Student: An aspartate flanked by leucines sits on a helical face of our target, a PadR family transcription regulator domain. What suits it? Here are the sequences, each numbered consecutively, without antibody numbering.

Target: MNGKISSDLLRGHTDTIVLKILMDGDSYGYEIYKKIIEKSEGVYELKEATLYSSFRRLEKDGNIISYWGDETLGGRRKYYKITPLGEDVYNLNKHDWEFAKKIIDKLL

Starting nanobody: DVQLQASGGGSVQAGGSLRLSCVASQNILDLKVMGWYRQVPGSQRERVALINSRSTIYAGSVEGRFTISRDNAKNSIYLQMNNLKPEDSAVYYCRAYDRDEYWGQGTQVTVSS

Backbone model:
Amino acid sequence: MNGKISSDLLRGHTDTIVLKILMDGDSYGYEIYKKIIEKSEGVYELKEATLYSSFRRLEKDGNIISYWGDETLGGRRKYYKITPLGEDVYNLNKHDWEFAKKIIDKLL
Amino acid sequence: DVQLQASGGGSVQAGGSLRLSCVASQNILDLKVMGWYRQVPGSQRERVALINSRSTIYAGSVEGRFTISRDNAKNSIYLQMNNLKPEDSAVYYCRAYDRDEYWGQGTQVTVSS
């Protein structure tokens, strides 16, 4: 099956997807990666480099924060937490996407 | 260090209108998100409306009745509240973000039957 979604089609949406994942709870980089692959049933072509670039941008912009978790399963993990700004950004971006999708459907 | 000054609250009968204003101490083009929240005593602050450079969103309870807008020249956002209901009575706060969160002081809206 050629059900993969190209990176060109997904450009600009990684940040919003990461924010959605973090609205369900704090998480760490590899866990977020796996959740995205799982929720998309494997058709979302996500490079790890793209994902970690998204974390850096989101943190720089104040949408998420990071902290070190407890030393447990093989060392300390860097956790991410959505901020109140990040929640507002997610809601606005989701609205923008829903509008854009509606308009693009009319044009195709 | 952004200061927000909210105004325009007051008392009105149900069905009436009010317009809230929030003036920012800096250029609102530098603010990522602005919006209005409201709080009834004993409850958490509730999001009413958000605005950024592209779009707006509203709480379902106010959609179709309230309109958020920006005036960049006046460094202000507004909340036009039409067809007000008693359940809209609350203290209304404006909020803004650049990277840090800023809140204005509240302005009381009271809607009587």

Tutor: That aspartate is target D88, between L85 and L92. Every structure and verdict here comes from computation, with no affinity measured. Each candidate is compared with the template, the best design so far.

Student: Take L50F/D98L. Binder L50 in CDR2 rests against target D88 and L92, while D98 in CDR3 grazes target D61. Does predicted binding hold, rise or fall?

Tutor: It falls, and no reliable binding mode emerges. A rigid ring may crowd position 50, but losing the charge at 98 could also matter.

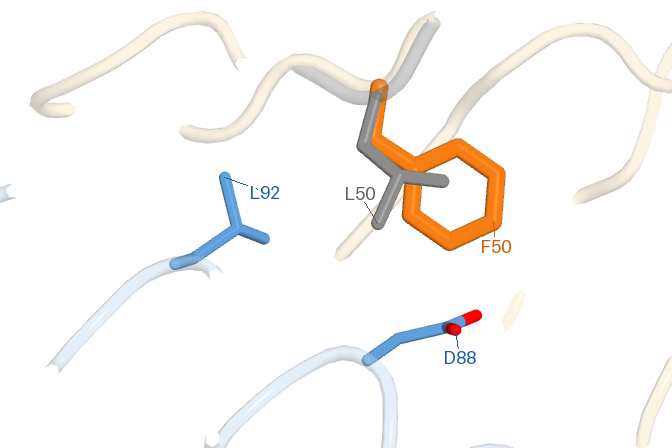
L50F is overlaid on the earlier pose near target D88 and L92, with the old side chain gray, the new one orange and target residues blue. Dashes in these pictures mark polar contacts in a single prediction; the text counts only contacts that most of the models share.

Student: Does L50M/I57T help or hurt? Both are in CDR2, where I57 lies against target N91, L92 and H95.

Tutor: It hurts, in the prediction, and the placement becomes uncertain. Threonine is smaller and more polar than isoleucine, so it may cover that patch poorly, though methionine's role is unresolved.

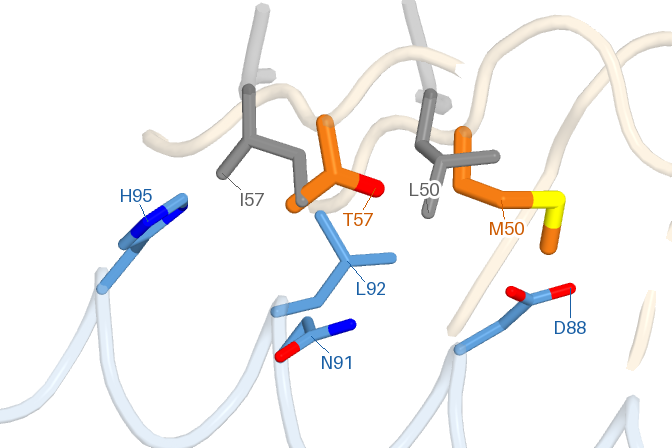
L50M/I57T is shown with target D88, N91, L92 and H95.

Student: Would N52M/R99H improve on the template? N52 in CDR2 contacts target L92, and R99 in CDR3 hydrogen-bonds to the target's K60 backbone.

Tutor: No, it is a predicted setback, without a dependable pose. Histidine lacks arginine's reach, and methionine may be too long at 52; either could explain it.

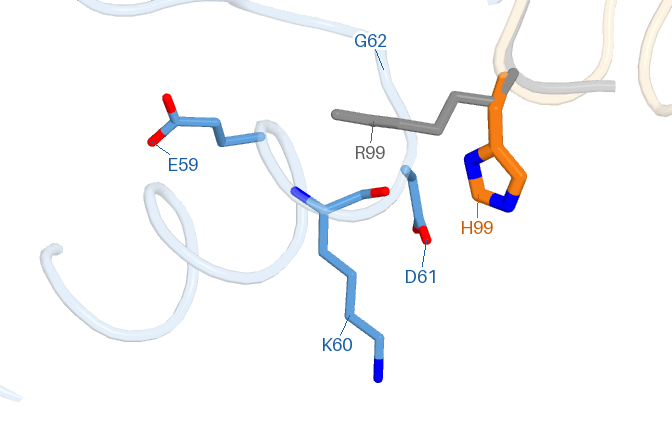
R99H is overlaid on the earlier pose beside target E59, K60, D61 and G62.

Student: S55D/R99G changes that arginine and CDR2's S55, which hydrogen-bonds to target D96. Does it match, exceed or fall short of the template?

Tutor: It is predicted to fall short, with no convincing docking. Aspartate would face another negative charge, and glycine has no side chain to reach the target, so both are suspects.

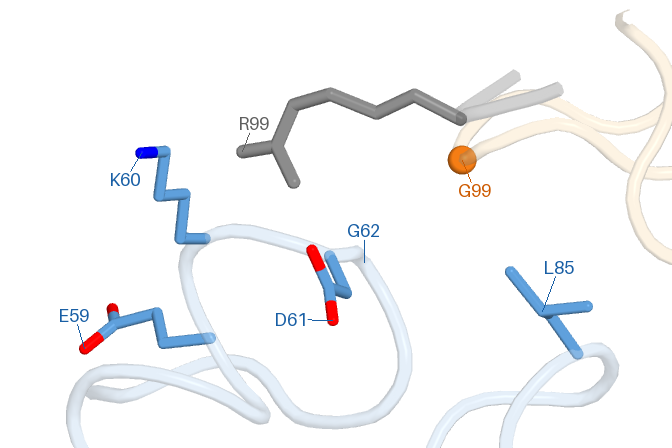
R99G is overlaid on the earlier pose near target E59 through G62 and L85.

Student: In CDR1, K32 forms a salt bridge with target D61; in CDR2, T56 has a backbone hydrogen bond with target H95. Is K32N/T56S helpful or harmful?

Tutor: Harmful to predicted binding, and the pose is unresolved. Asparagine may be too short to reach D61, although serine could contribute.

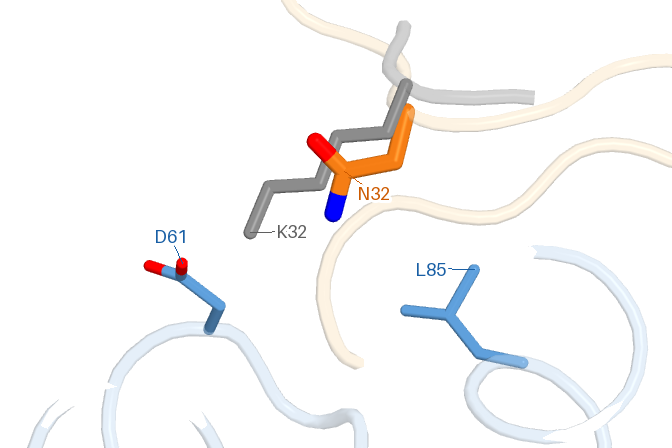
K32N is shown with target D61 and L85.

Student: Would K32Q/N52S be an upgrade? It alters the binder's contacts with target D61 and L92.

Tutor: No, it is computed as a lateral change, so the template stays. Q32 hydrogen-bonds to the D61 backbone, and S52 only skims L92. The salt bridge seems dispensable when a long polar side chain remains.

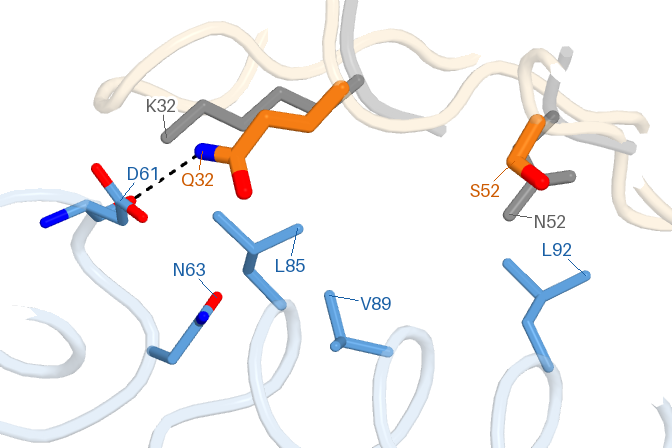
K32Q/N52S is shown with target D61, N63, L85, V89 and L92.

Student: V33 in CDR1 nestles against target L85 and L92, and I57 covers target N91, L92 and H95. Where does V33R/I57V stand against the template?

Tutor: Below it in predicted binding, with no trustworthy arrangement. Arginine brings bulk and charge between leucines, while valine shortens a nonpolar contact. Either may cost.

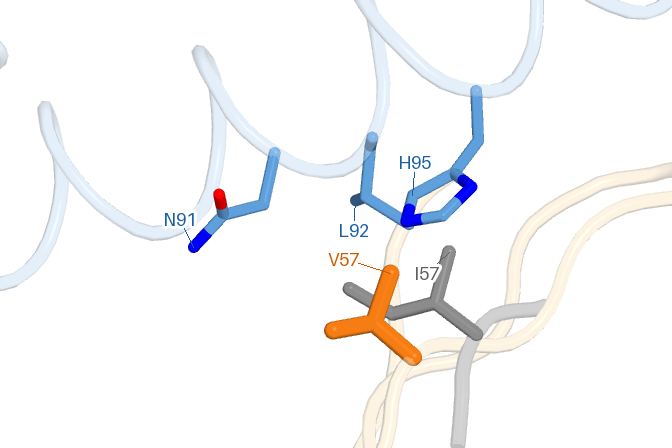
I57V is shown with target N91, L92 and H95.

Student: Does Y97T/D98N in CDR3 help or hurt? Y97 leans on target L85 and hydrogen-bonds to its backbone; D98 brushes target D61.

Tutor: It helps greatly in the prediction and becomes the template. T97 sits against target P84 and L85 and hydrogen-bonds to D88, while N98 just grazes L85. Binder K32, V33 and framework R47 gain contacts with L85, D88 and N91 respectively, although framework Y37 and T56 lose their hydrogen bonds. Threonine's methyl and hydroxyl plausibly suit this mixed surface, but removing a negative charge near an acidic site may also contribute.

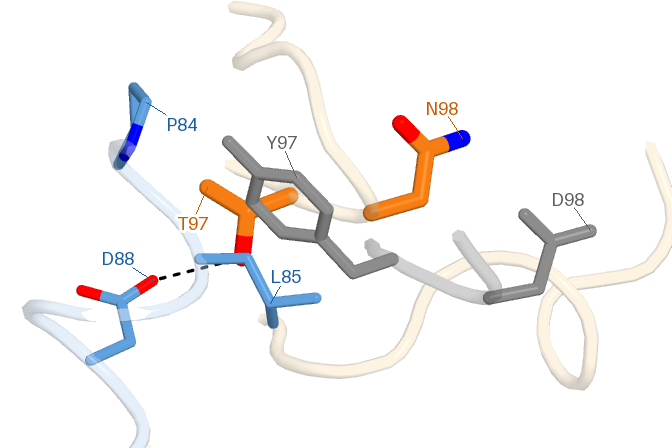
Y97T/D98N is shown with target P84, L85 and D88.

Student: Binder T56 now hardly meets target H95. Would T56W improve matters?

Tutor: No, the predicted move is sideways, and we keep threonine. Even tryptophan only brushes target L92 and H95, suggesting that this position lies at the rim.

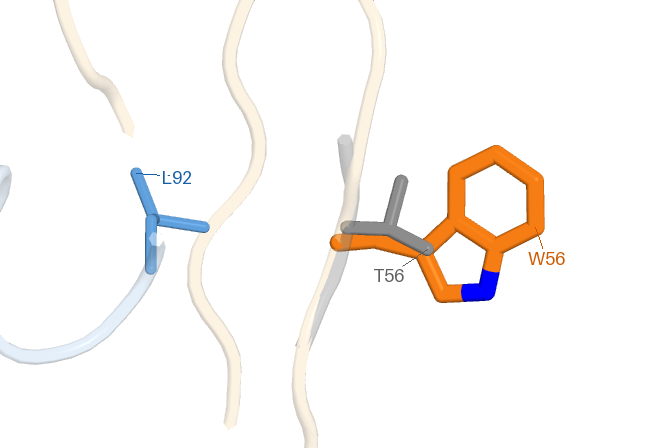
T56W is shown with target L92.

Student: T56H/N98K replaces residues that lightly touch target H95 and L85, respectively. Is binding expected to hold, rise or fall?

Tutor: To rise, making this the template. Both new side chains remain marginal contacts. Elsewhere, binder K32 hydrogen-bonds to the target's D61 backbone, and R99 meets target G62 and forms a backbone-to-backbone hydrogen bond with L85. Binder R54 and S55 lose their salt bridge and hydrogen bond to D96. Lysine may complement the acidic surface, but neither substitution is isolated.

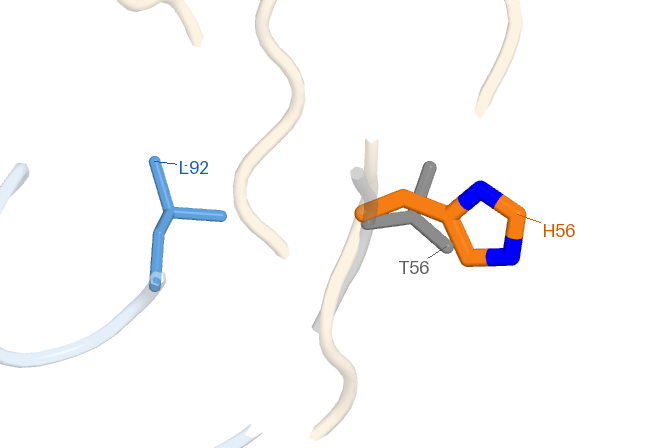
T56H is shown with target L92.

Student: Binder H56 skims target L92 and H95. Does H56F help or hurt?

Tutor: Neither, by prediction, so histidine stays. Phenylalanine makes the same faint contacts, again suggesting little to gain from nonpolar surface here.

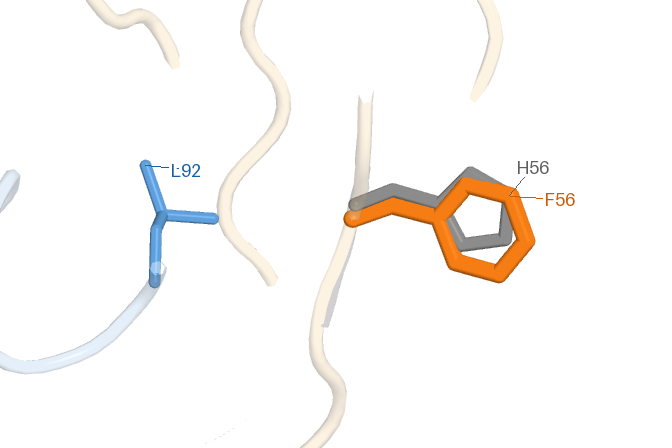
H56F is shown with target L92.

Student: E101 in CDR3 rests on target P84. Would E101H make a better template?

Tutor: No, it is a computed step back. Histidine still meets P84, but binder T97 loses that contact and R99 loses target G62. Glutamate may help hold the loop in shape.

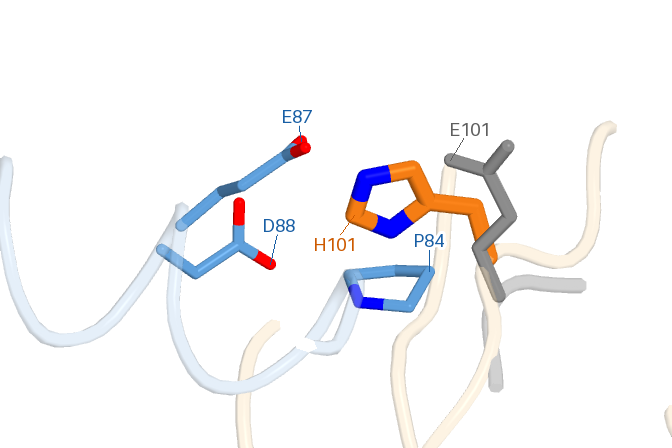
E101H is shown with target P84, E87 and D88.

Student: In CDR3, R95 forms a salt bridge with target D88, while R99 contacts target G62 and T83 and bonds to the L85 backbone. Does R95I/R99I retain, exceed or fall short of the template's binding?

Tutor: It falls far short in the prediction, leaving no credible pose. Isoleucine cannot pair with D88 or match arginine's reach. The salt bridge is a likely loss, but every R99 replacement so far also belongs to a weaker candidate.

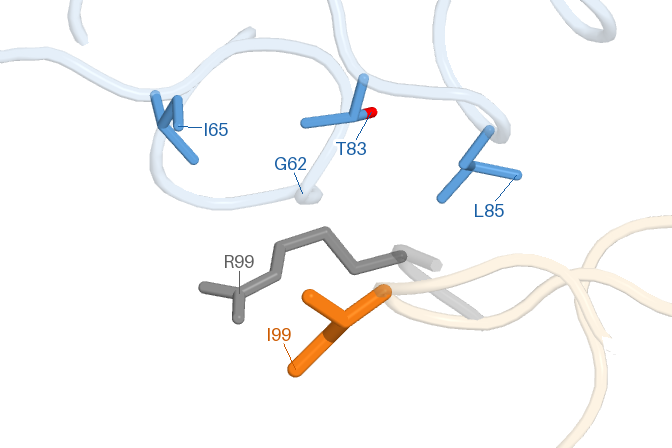
R99I is overlaid on the earlier pose near target G62, I65, T83 and L85.

Student: Binder S55 grazes target L92 and D96; T97 contacts target P84 and L85 and hydrogen-bonds to D88. Does S55Y/T97I help or hurt?

Tutor: It hurts predicted binding badly, and the docking is uncertain. Isoleucine keeps threonine's branching but lacks the hydroxyl for D88. Tyrosine might also crowd position 55.

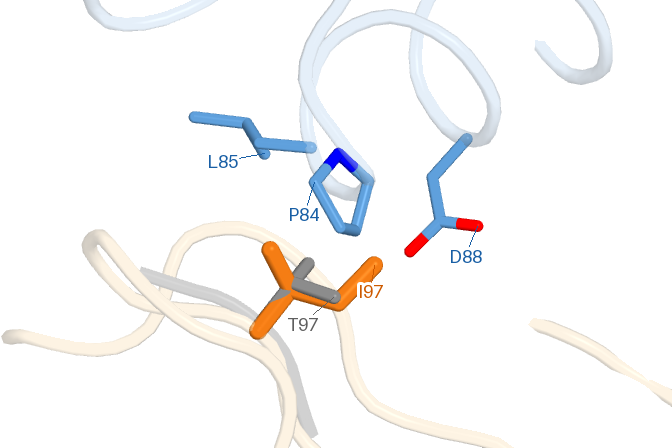
T97I is overlaid on the earlier pose with target P84, L85 and D88.

Student: Would L50M/S55M be an improvement? Binder L50 lies on target D88 and L92, and S55 is at the edge of L92 and D96.

Tutor: No, it is modelled as level, and is not adopted. M50 keeps leucine's contacts and M55 settles against L92 and D96. Binder R54 regains its D96 salt bridge, while I57 loses target N91. Flexible methionine seems tolerable, which casts suspicion on I57T in the earlier pairing, though the template differs.

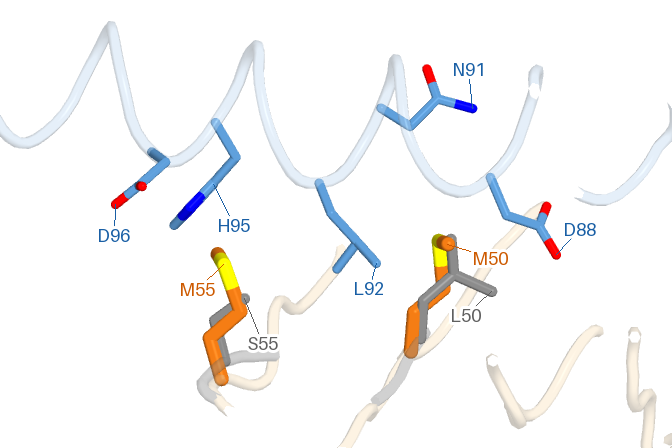
L50M/S55M is shown with target D88, N91, L92, H95 and D96.

Student: L50F/S55V replaces the same leucine and serine. Does predicted binding hold, rise or fall?

Tutor: It falls sharply. F50 keeps target L92 but loses D88, and V55 scarcely reaches D96. Binder K32, N52 and I57 lose their hydrogen bond to D61 and contacts with L92 and N91, respectively. Both F50 candidates fare worse, so the ring may disturb the fit, though it never appears alone.

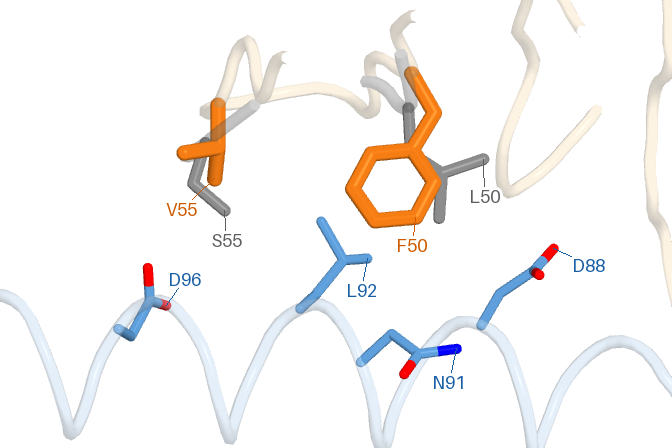
L50F/S55V is shown with target D88, N91, L92 and D96.

Student: Binder I57 sits against target N91, L92 and H95. Does I57L help or hurt?

Tutor: It helps predicted binding and becomes the template. Leucine touches the same residues, and binder S55 recovers its hydrogen bond to target D96. Branching farther from the backbone may let the loop settle better while preserving the bulk that valine and threonine lack.

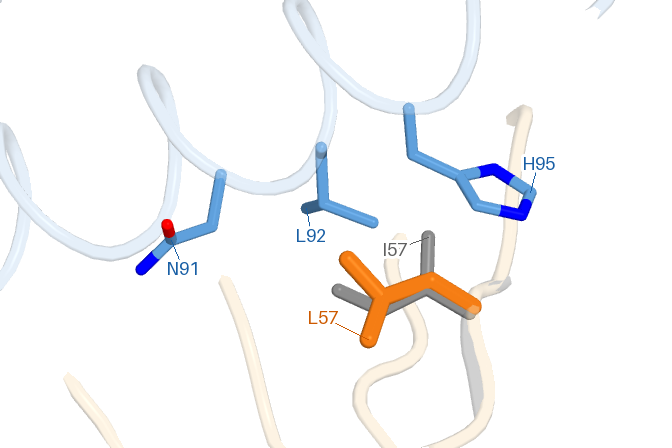
I57L is shown with target N91, L92 and H95.

Student: Which design is best overall?

Tutor: That one, carrying T56H/I57L/Y97T/D98K relative to the start. It is predicted to bind far better, although confidence in its interface is only moderate.

Final nanobody: DVQLQASGGGSVQAGGSLRLSCVASQNILDLKVMGWYRQVPGSQRERVALINSRSHLYAGSVEGRFTISRDNAKNSIYLQMNNLKPEDSAVYYCRATKRDEYWGQGTQVTVSS

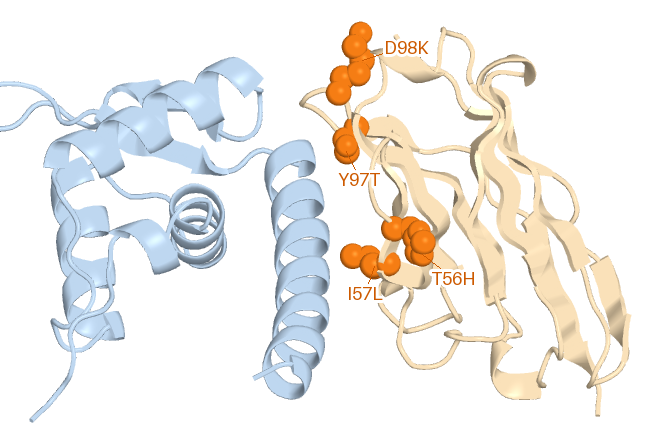
The final complex shows the target in pale blue and the binder in pale orange, with side chains that differ from the start as orange spheres.

Student: So what does this target want?

Tutor: The predictions favor polar partners for target D88 amid nonpolar packing: binder R95 supplies a positive charge, and T97 a small hydroxyl-bearing side chain that also fits against P84 and L85. Along the helix, they favor aliphatic residues: V33 and leucine or methionine at 50 against target D88 and L92, and L57 against N91, L92 and H95.

Around that core, they favor a long polar residue at binder 32 for target D61, R99 for G62, T83 and L85, and E101 beside P84. Serine at 55 suits target D96, with methionine tolerated. Position 56 accepts varied rings, and 98 does well without its negative charge.

They disfavor histidine at binder 101. More tentatively, since these substitutions come in pairs, they argue against phenylalanine at 50, arginine at 33, smaller residues at 57, aspartate, tyrosine or valine at 55, replacing R99, and stripping D88 of its polar partners at 95 and 97.